The target is an HMA domain-containing protein from Bacteroidota, possibly a single domain of it.

Target sequence: MNTVFTIEPGVEVLVFRTNIRFKKDLRQVSAALDNTPGIRRWNVDREDTDKVLRIESTRLQPADIIQLITAAGFHCEELPE

Starting binder sequence: SAEAMRILITRLFDRLERMMRGDEPLGEVMALYERIKRLVEAMRHGPSGPTLRRTLLFYKRKFLRYKKRKEAEARAQ

Predicted starting complex, target first:
Amino acid sequence: MNTVFTIEPGVEVLVFRTNIRFKKDLRQVSAALDNTPGIRRWNVDREDTDKVLRIESTRLQPADIIQLITAAGFHCEELPE
Amino acid sequence: SAEAMRILITRLFDRLERMMRGDEPLGEVMALYERIKRLVEAMRHGPSGPTLRRTLLFYKRKFLRYKKRKEAEARAQ
């Protein structure tokens, strides 16, 4: 199957301020996010002073992500525009 | 079309990130960043507007860090 670009229905981007800081923290975050239905991709910009988490998702609300990250032991709030 | 524009802008974000990772000249990176800003603004009222704005917010922060680093490097020469 040749997949060049997905034309999937409305993938949304959500961005959050966090305290996900260390390489070991990414393992905890991965455990929370990698098996969550609706999350297509995620990454954390740990060079950013706000450790910005970017989520590509369908059908998930910001509160859902905040709950997952908070349960994993990290601070998470929507990044102000 | 709005779909075609969303696809174009997504590809431009990917290019912006690749250029920054590749340490491309600031002028070229800045020109692309400014082009992306204009396109996202043009899409502000479309169905992808909020998603594109949030993506732009993420990459704006990366670009401003890149710009500061490149400017500091230029002063040190």

Every structure and effect described here is a computational prediction, with no laboratory measurement behind it.

## Candidate 1: R54Q

The substitution R54Q, in binder helix 3, sends computed binding sharply down. Binder Arg54 lies along the target strand at Val13, Leu14 and Val15 and hydrogen-bonds to the Val13 backbone. Glutamine still touches the valines but loses Leu14 and the hydrogen bond, probably because it is shorter. The starting design remains the current lead.

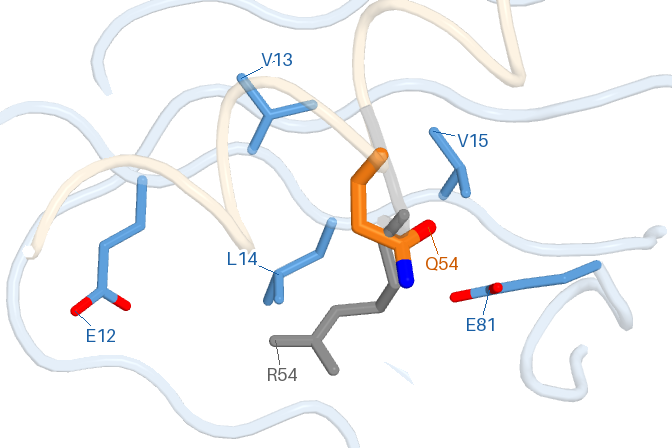
R54Q is shown near target Glu12, Val13, Leu14, Val15 and Glu81, with the old side chain gray, the new one orange and target residues blue. Throughout, dashed lines are the polar contacts of just the one model drawn; the text goes by what most predictions agree on, which may be fewer bonds.

## Candidate 2: R54Y

R54Y is also expected to hurt badly. Tyrosine rests against target Val13, Val15 and Glu81, but gives up Leu14 and the backbone hydrogen bond. Binder Thr51 and Leu57 also part from target Glu12 and Glu81, respectively. Aromatic bulk appears to be a poor replacement for arginine's flexible chain and hydrogen-bonding tip.

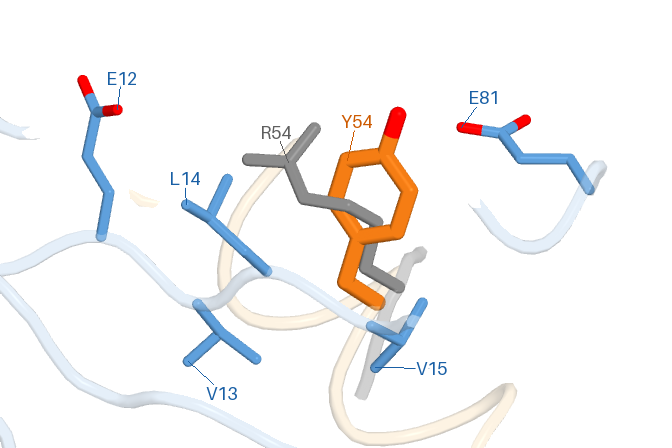
R54Y is shown with target Glu12, Val13, Leu14, Val15 and Glu81.

## Candidate 3: R54H and R65M

Together, R54H and R65M are predicted to be very harmful. In the current lead, binder Arg54 holds the target strand, while Arg65, farther along helix 3, forms salt bridges with target Asp45, Glu47 and Asp48. Histidine is shorter than arginine, and methionine carries no charge. The candidate cannot be placed reliably on the target, so its new contacts are unknown.

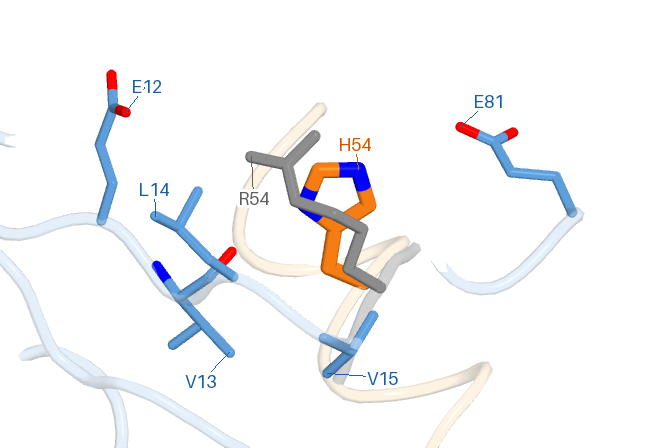
R54H appears beside target Glu12 through Val15 and Glu81.

## Candidate 4: R54Y and R61V

Computed binding falls steeply when R54Y is paired with R61V. Binder Arg61 normally forms salt bridges with target Asp48 and Asp50 and leans against Val52 and Leu79. Valine has neither its charge nor its reach. No dependable bound arrangement emerges, and because R54Y is already damaging alone, the cost of R61V cannot be separated out.

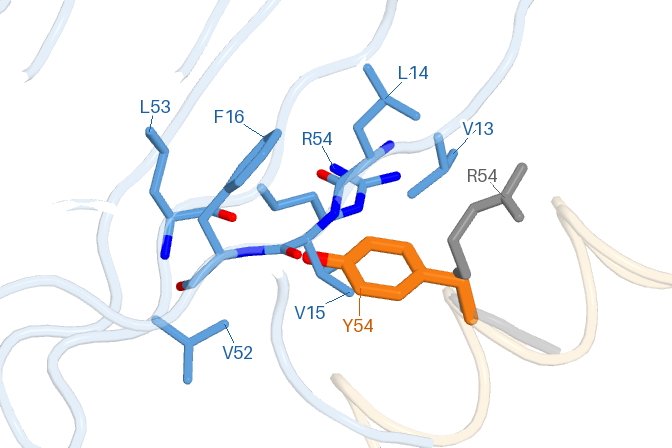
R54Y is overlaid on the earlier design's pose, among target Val13 through Phe16 and Val52 through Arg54.

## Candidate 5: T55L and R65N

The helix 3 pair T55L and R65N is expected to hurt considerably. Leucine settles against target Val13, which binder Thr55 only grazes, but Asn65 makes no lasting contact with the target's Asp45, Glu47 or Asp48. Elsewhere, binder Arg6 gains hydrogen bonds to the target backbone, binder Phe58 trades target Asp45 for Val15, and binder Leu57 leaves target Leu79. The missing salt bridges are a plausible cause, although neither substitution is tested alone.

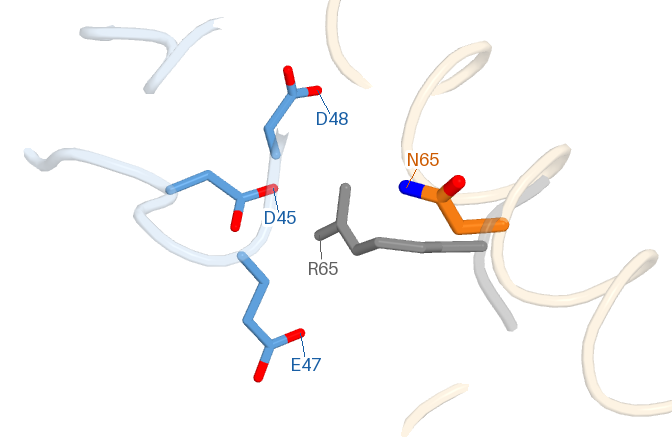
R65N is shown with target Asp45, Glu47 and Asp48.

## Candidate 6: R61Y

With R61Y, computed binding goes far down. Tyrosine stays against target Asp50 and Leu79 and adds a hydrogen bond to the Pro80 backbone, but the salt bridges to Asp48 and Asp50 disappear, as does contact with Val52. Other helix 3 contacts are lost or rearranged too. This acidic target loop seems to need a positive partner more than a neutral ring.

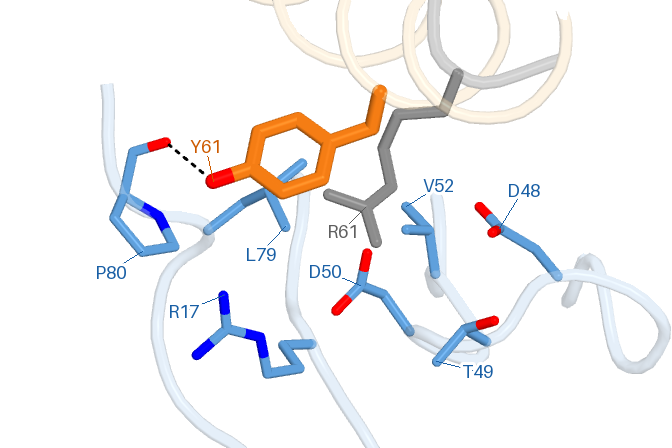
R61Y is shown among target residues including Asp48, Asp50, Val52, Leu79 and Pro80.

## Candidate 7: T51I and R54E

Combining T51I with R54E is predicted to be highly harmful. In the current lead, binder Thr51 sits against target Glu12 and Val13, on the same strand that binder Arg54 follows. The candidate's placement is too uncertain to assign contacts. Glutamate may be repelled by target Glu12, but the isoleucine could also contribute.

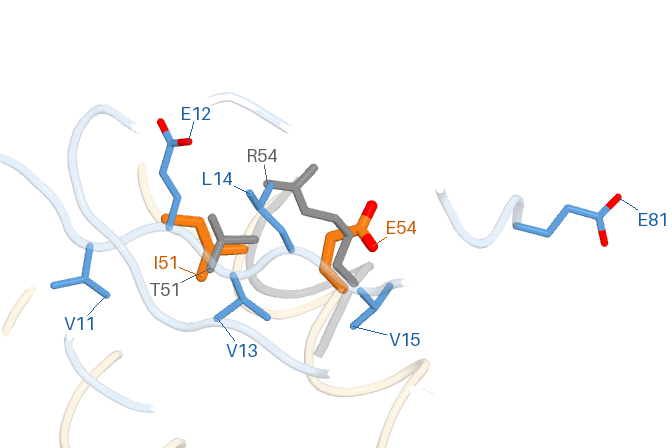
T51I and R54E appear with target Val11 through Val15 and Glu81.

## Candidate 8: T55W and F58M

A large drop in computed binding follows T55W with F58M. Binder Phe58 covers target Asp45, Val52 and Arg54, whereas methionine reaches only the target's Arg54. Binder Trp55 meets target Val13, and binder Thr51 gains a hydrogen bond to target Glu12. Losing the flat ring at position 58 may outweigh those additions, though the bulky Trp55 could share the blame.

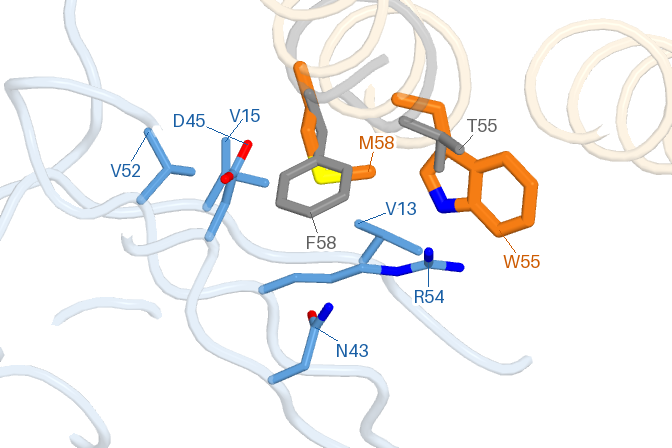
T55W and F58M are shown with target Val13, Val15, Asn43, Asp45, Val52 and Arg54.

## Candidate 9: R53L and R61V

R53L and R61V together are expected to hurt severely. In the current lead, binder Arg53 pairs with target Glu81, and binder Arg61 with target Asp48 and Asp50. Hydrophobic side chains cannot form these salt bridges, which may explain the result, but the prediction gives no trustworthy complex in which to check.

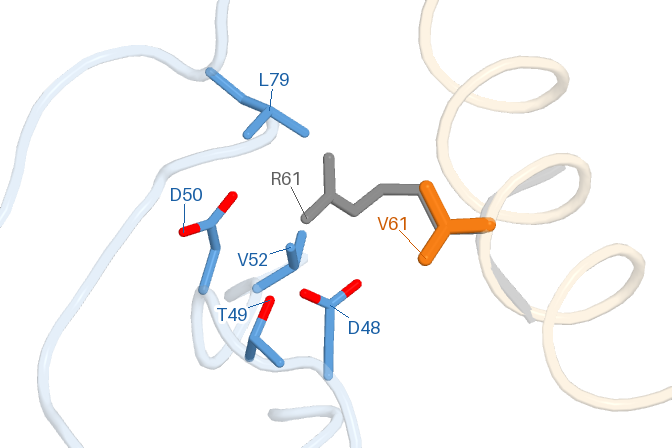
R61V is overlaid on the earlier design's pose, near target Asp48, Thr49, Asp50, Val52 and Leu79.

## Candidate 10: E3K and R61Y

Pairing E3K, in helix 1, with R61Y leaves computed binding far below that of the current lead. Binder Glu3 has no persistent partner on the target, and the candidate's own contacts cannot be read with confidence. Added positive charge at position 3 apparently cannot make up for removing binder Arg61. The starting design is still the current lead.

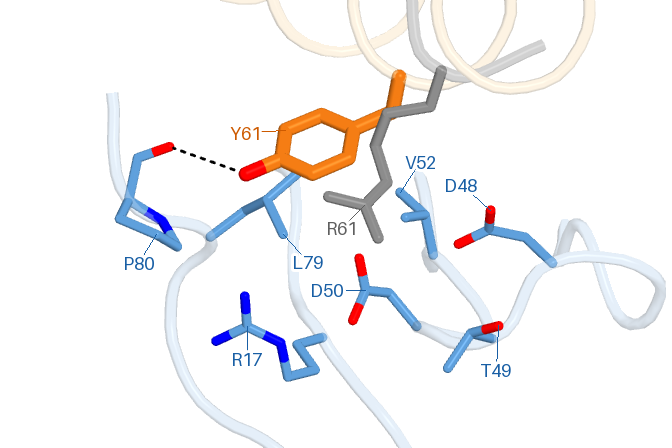
R61Y appears near target Arg17, Asp48, Asp50, Val52, Leu79 and Pro80.

## Candidate 11: T55Q

With T55Q, computed binding goes up. Binder Thr55 only brushes target Val13, whereas the longer glutamine reaches the target's Arg54 and forms a hydrogen bond. Binder Thr51 also gains a hydrogen bond to the backbone of target Val13. The amide probably supplies a polar link that threonine is too short to make. This candidate becomes the current lead.

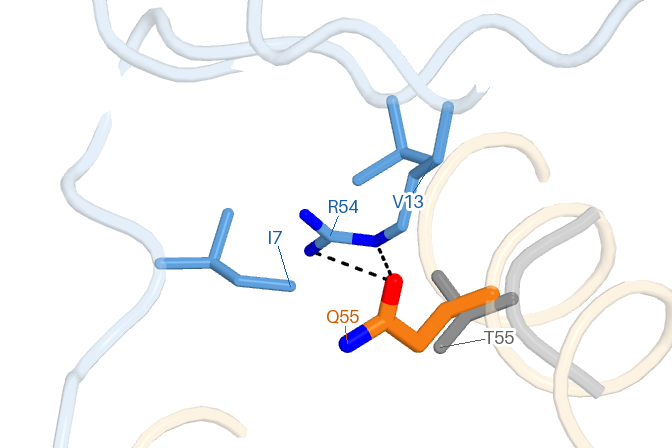
T55Q is shown with target Ile7, Val13 and Arg54.

## Candidate 12: R54I

R54I is predicted to be strongly harmful. In the current lead, binder Arg54 has a salt bridge to target Glu12 in addition to its earlier strand contacts. Isoleucine keeps only the packing against target Val13 and Val15, and the hydrogen bonds from binder Thr51 and Gln55 vanish as well. Hydrophobic contact alone seems insufficient here, and the substitution is dropped.

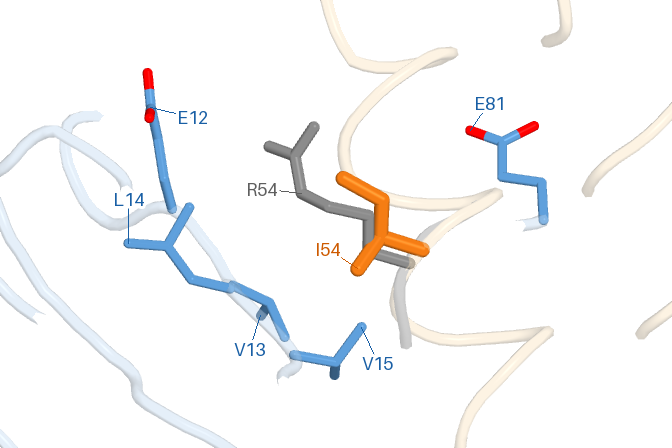
R54I is shown beside target Glu12 through Val15 and Glu81.

## Candidate 13: R54Q and L57V

Computed binding drops a long way with R54Q and L57V. Binder Val57 preserves leucine's contacts with target Leu79 and Glu81. Binder Gln54, however, merely touches target Val13, without the salt bridge or backbone hydrogen bond, and binder Thr51 loses its own bond to that backbone. Given candidate 1, R54Q is the likelier cause.

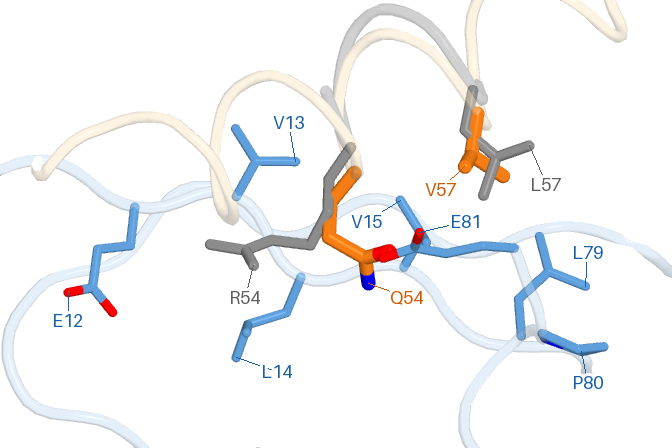
R54Q and L57V appear with target Glu12 through Val15 and Leu79 through Glu81.

## Candidate 14: T10Y and F58W

T10Y and F58W together are expected to help. In helix 1, Tyr10 keeps threonine's contact with target Thr6 and Ile7 but loses a hydrogen bond to the Ile7 backbone. In helix 3, Trp58 retains target Asp45, Val52 and Arg54 and extends to Asn43. The larger ring may cover these strands more fully, although the gain cannot be assigned to either substitution alone. Both join T55Q in the current lead.

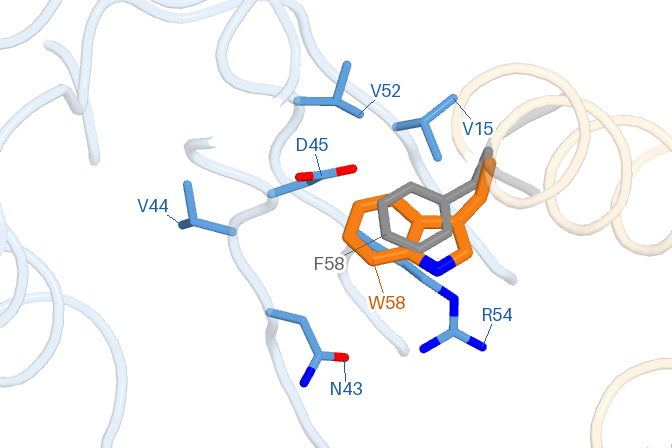
F58W is shown with target Val15, Asn43, Val44, Asp45, Val52 and Arg54.

## Candidate 15: T51N

T51N brings computed binding down. Asparagine keeps threonine's contacts with target Glu12 and Val13 and hydrogen-bonds to the backbone of Val11 and Val13, while binder Arg54 loses touch with target Leu14. Disturbing that arginine might offset the new bonds, but the contacts do not clearly explain the decline. The current lead keeps Thr51.

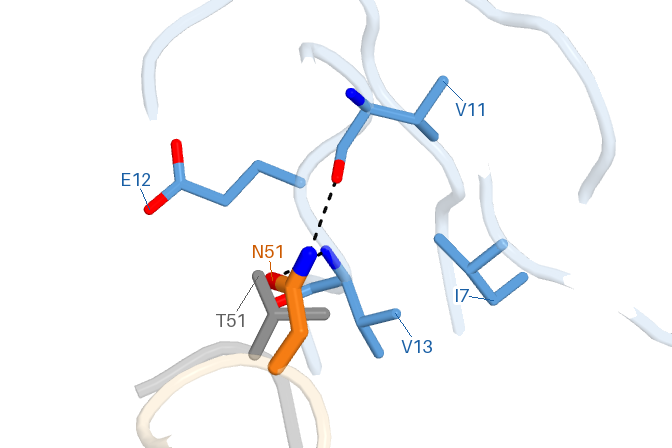
T51N appears near target Ile7, Val11, Glu12 and Val13.

## Candidate 16: W58E

The prediction for W58E is that it does substantial harm. Glutamate forms a salt bridge with the target's Arg54 but abandons Asn43, Asp45 and Val52. Binder Lys62 also loses its salt bridge to target Asp45, and binder Arg61 its packing against target Asp48. The new ion pair apparently cannot replace a broad ring, especially so close to the target's acidic residues, and Trp58 is retained.

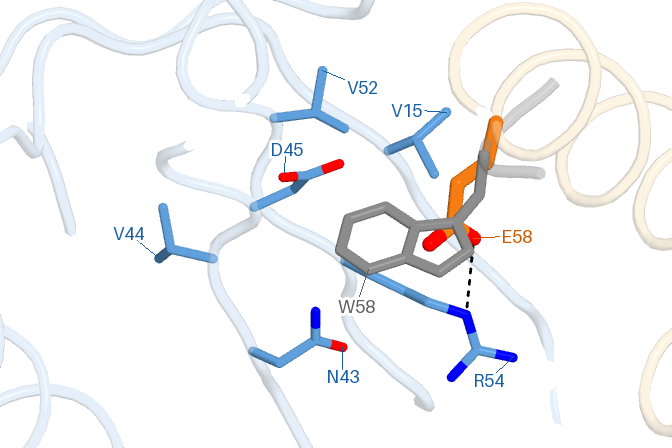
W58E is shown with target Val15, Asn43 through Asp45, Val52 and Arg54.

## Candidate 17: T51S and Y59S

Computed binding rises when T51S is combined with Y59S. Binder Ser51 stays against target Glu12 and hydrogen-bonds to the backbone of Val13, a residue that threonine rested against. Binder Tyr10 and Gln55 now touch that valine, while binder Arg6 leaves target Pro9. The smaller serine may let its neighbors settle closer. Position 59 has no stable target contact before or after, though an indirect effect cannot be excluded. Both substitutions enter the current lead.

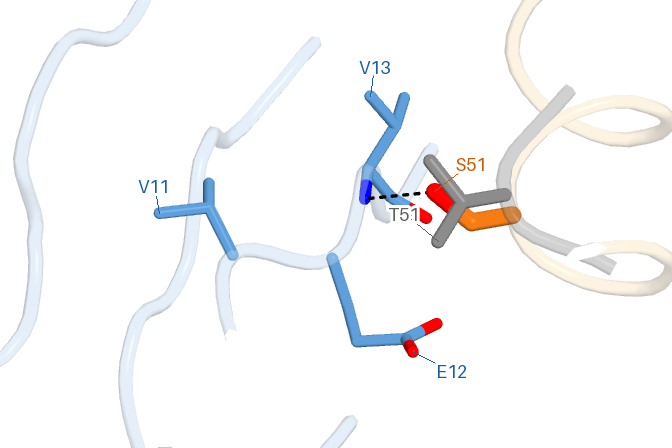
T51S is shown beside target Val11, Glu12 and Val13.

## Candidate 18: Q55T

The reversion Q55T is expected to hurt greatly. Binder Gln55 lies against target Val13 and hydrogen-bonds to target Arg54, whereas threonine scarcely reaches Val13 and Val15. The binder shifts, its Ser51 loses hold of target Glu12 and Val13, and helix 1 exchanges a bond to target Ile7 for polar contacts with Gly10 through Glu12. Together with candidate 11, this suggests that glutamine helps seat helix 3. The current lead keeps Gln55.

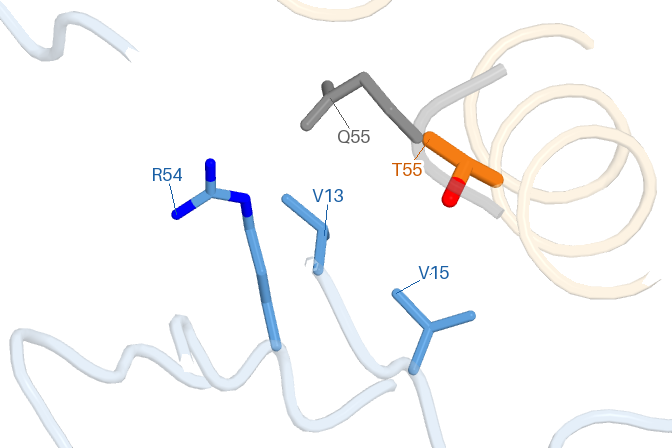
Q55T appears with target Val13, Val15 and Arg54.

## Candidate 19: D14N and G27A

D14N with G27A is predicted to be harmless, leaving computed binding essentially unchanged. In helix 1, Asp14 touches only target Phe5, while asparagine spans Thr3 through Phe5 and hydrogen-bonds to the backbone of Val4 and Phe5. Position 27, in helix 2, has no lasting target contact in either form. More binder residues gather around target Phe5, but binder Lys62 loses its salt bridge to target Asp45. The added contacts bring no net gain, and neither substitution is kept.

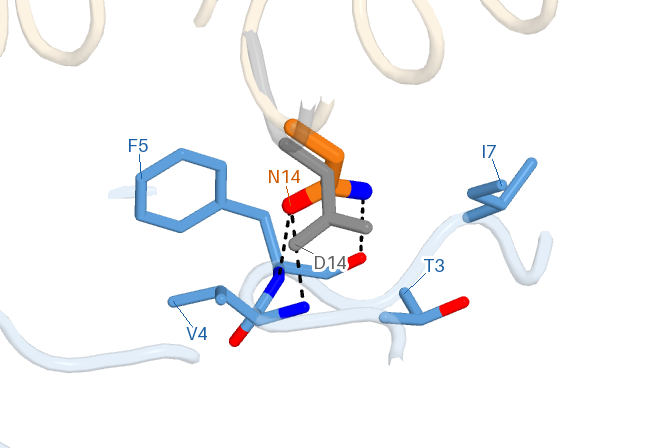
D14N is shown with target Thr3, Val4, Phe5 and Ile7.

## Final design and target preferences

The best design overall is candidate 17, which carries T10Y, T51S, T55Q, F58W and Y59S. Its computed binding is far above that of the starting design, and its interface is predicted with confidence.

Final binder sequence: SAEAMRILIYRLFDRLERMMRGDEPLGEVMALYERIKRLVEAMRHGPSGPSLRRQLLWSKRKFLRYKKRKEAEARAQ

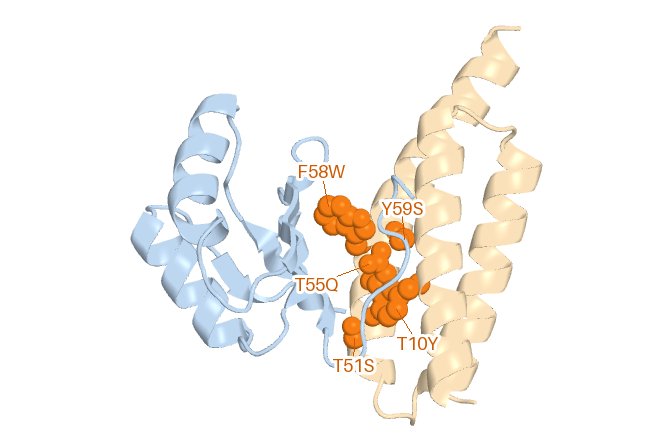
The whole final complex is shown with the target pale blue, the binder pale orange and the side chains that differ from the start as orange spheres.

The predictions favor a binder whose helix 3 presents long, positive side chains to the target's acidic surface. Binder Arg54 follows the target strand from Glu12 to Val15, combining a salt bridge, a backbone hydrogen bond and nonpolar contact. Binder Arg61 pairs with target Asp48 and Asp50. Single substitutions support both arginines. Binder Arg53, Lys62 and Arg65 extend the charge pairing to target Glu81, Asp45 and Glu47, although their individual contributions are not isolated.

Between these charges, the predictions favor glutamine at binder position 55, long enough to hydrogen-bond to target Arg54, and a broad aromatic ring at 58 over target Asn43, Asp45, Val52 and Arg54. Binder Leu57 supplies nonpolar contact with target Leu79, and helix 1 lies along the target's N-terminal loop. Binder Ser51, Tyr10 and Trp58 suit the modelled interface, but each arrives as part of a pair.

The changes to avoid, according to the predictions, are replacing binder Arg54 or Arg61, stripping other positive charges from this face, shortening Gln55 to threonine, and placing asparagine at 51 or an acidic side chain at 58. Additional hydrogen bonds do not by themselves raise computed binding, particularly when existing contacts are lost in exchange.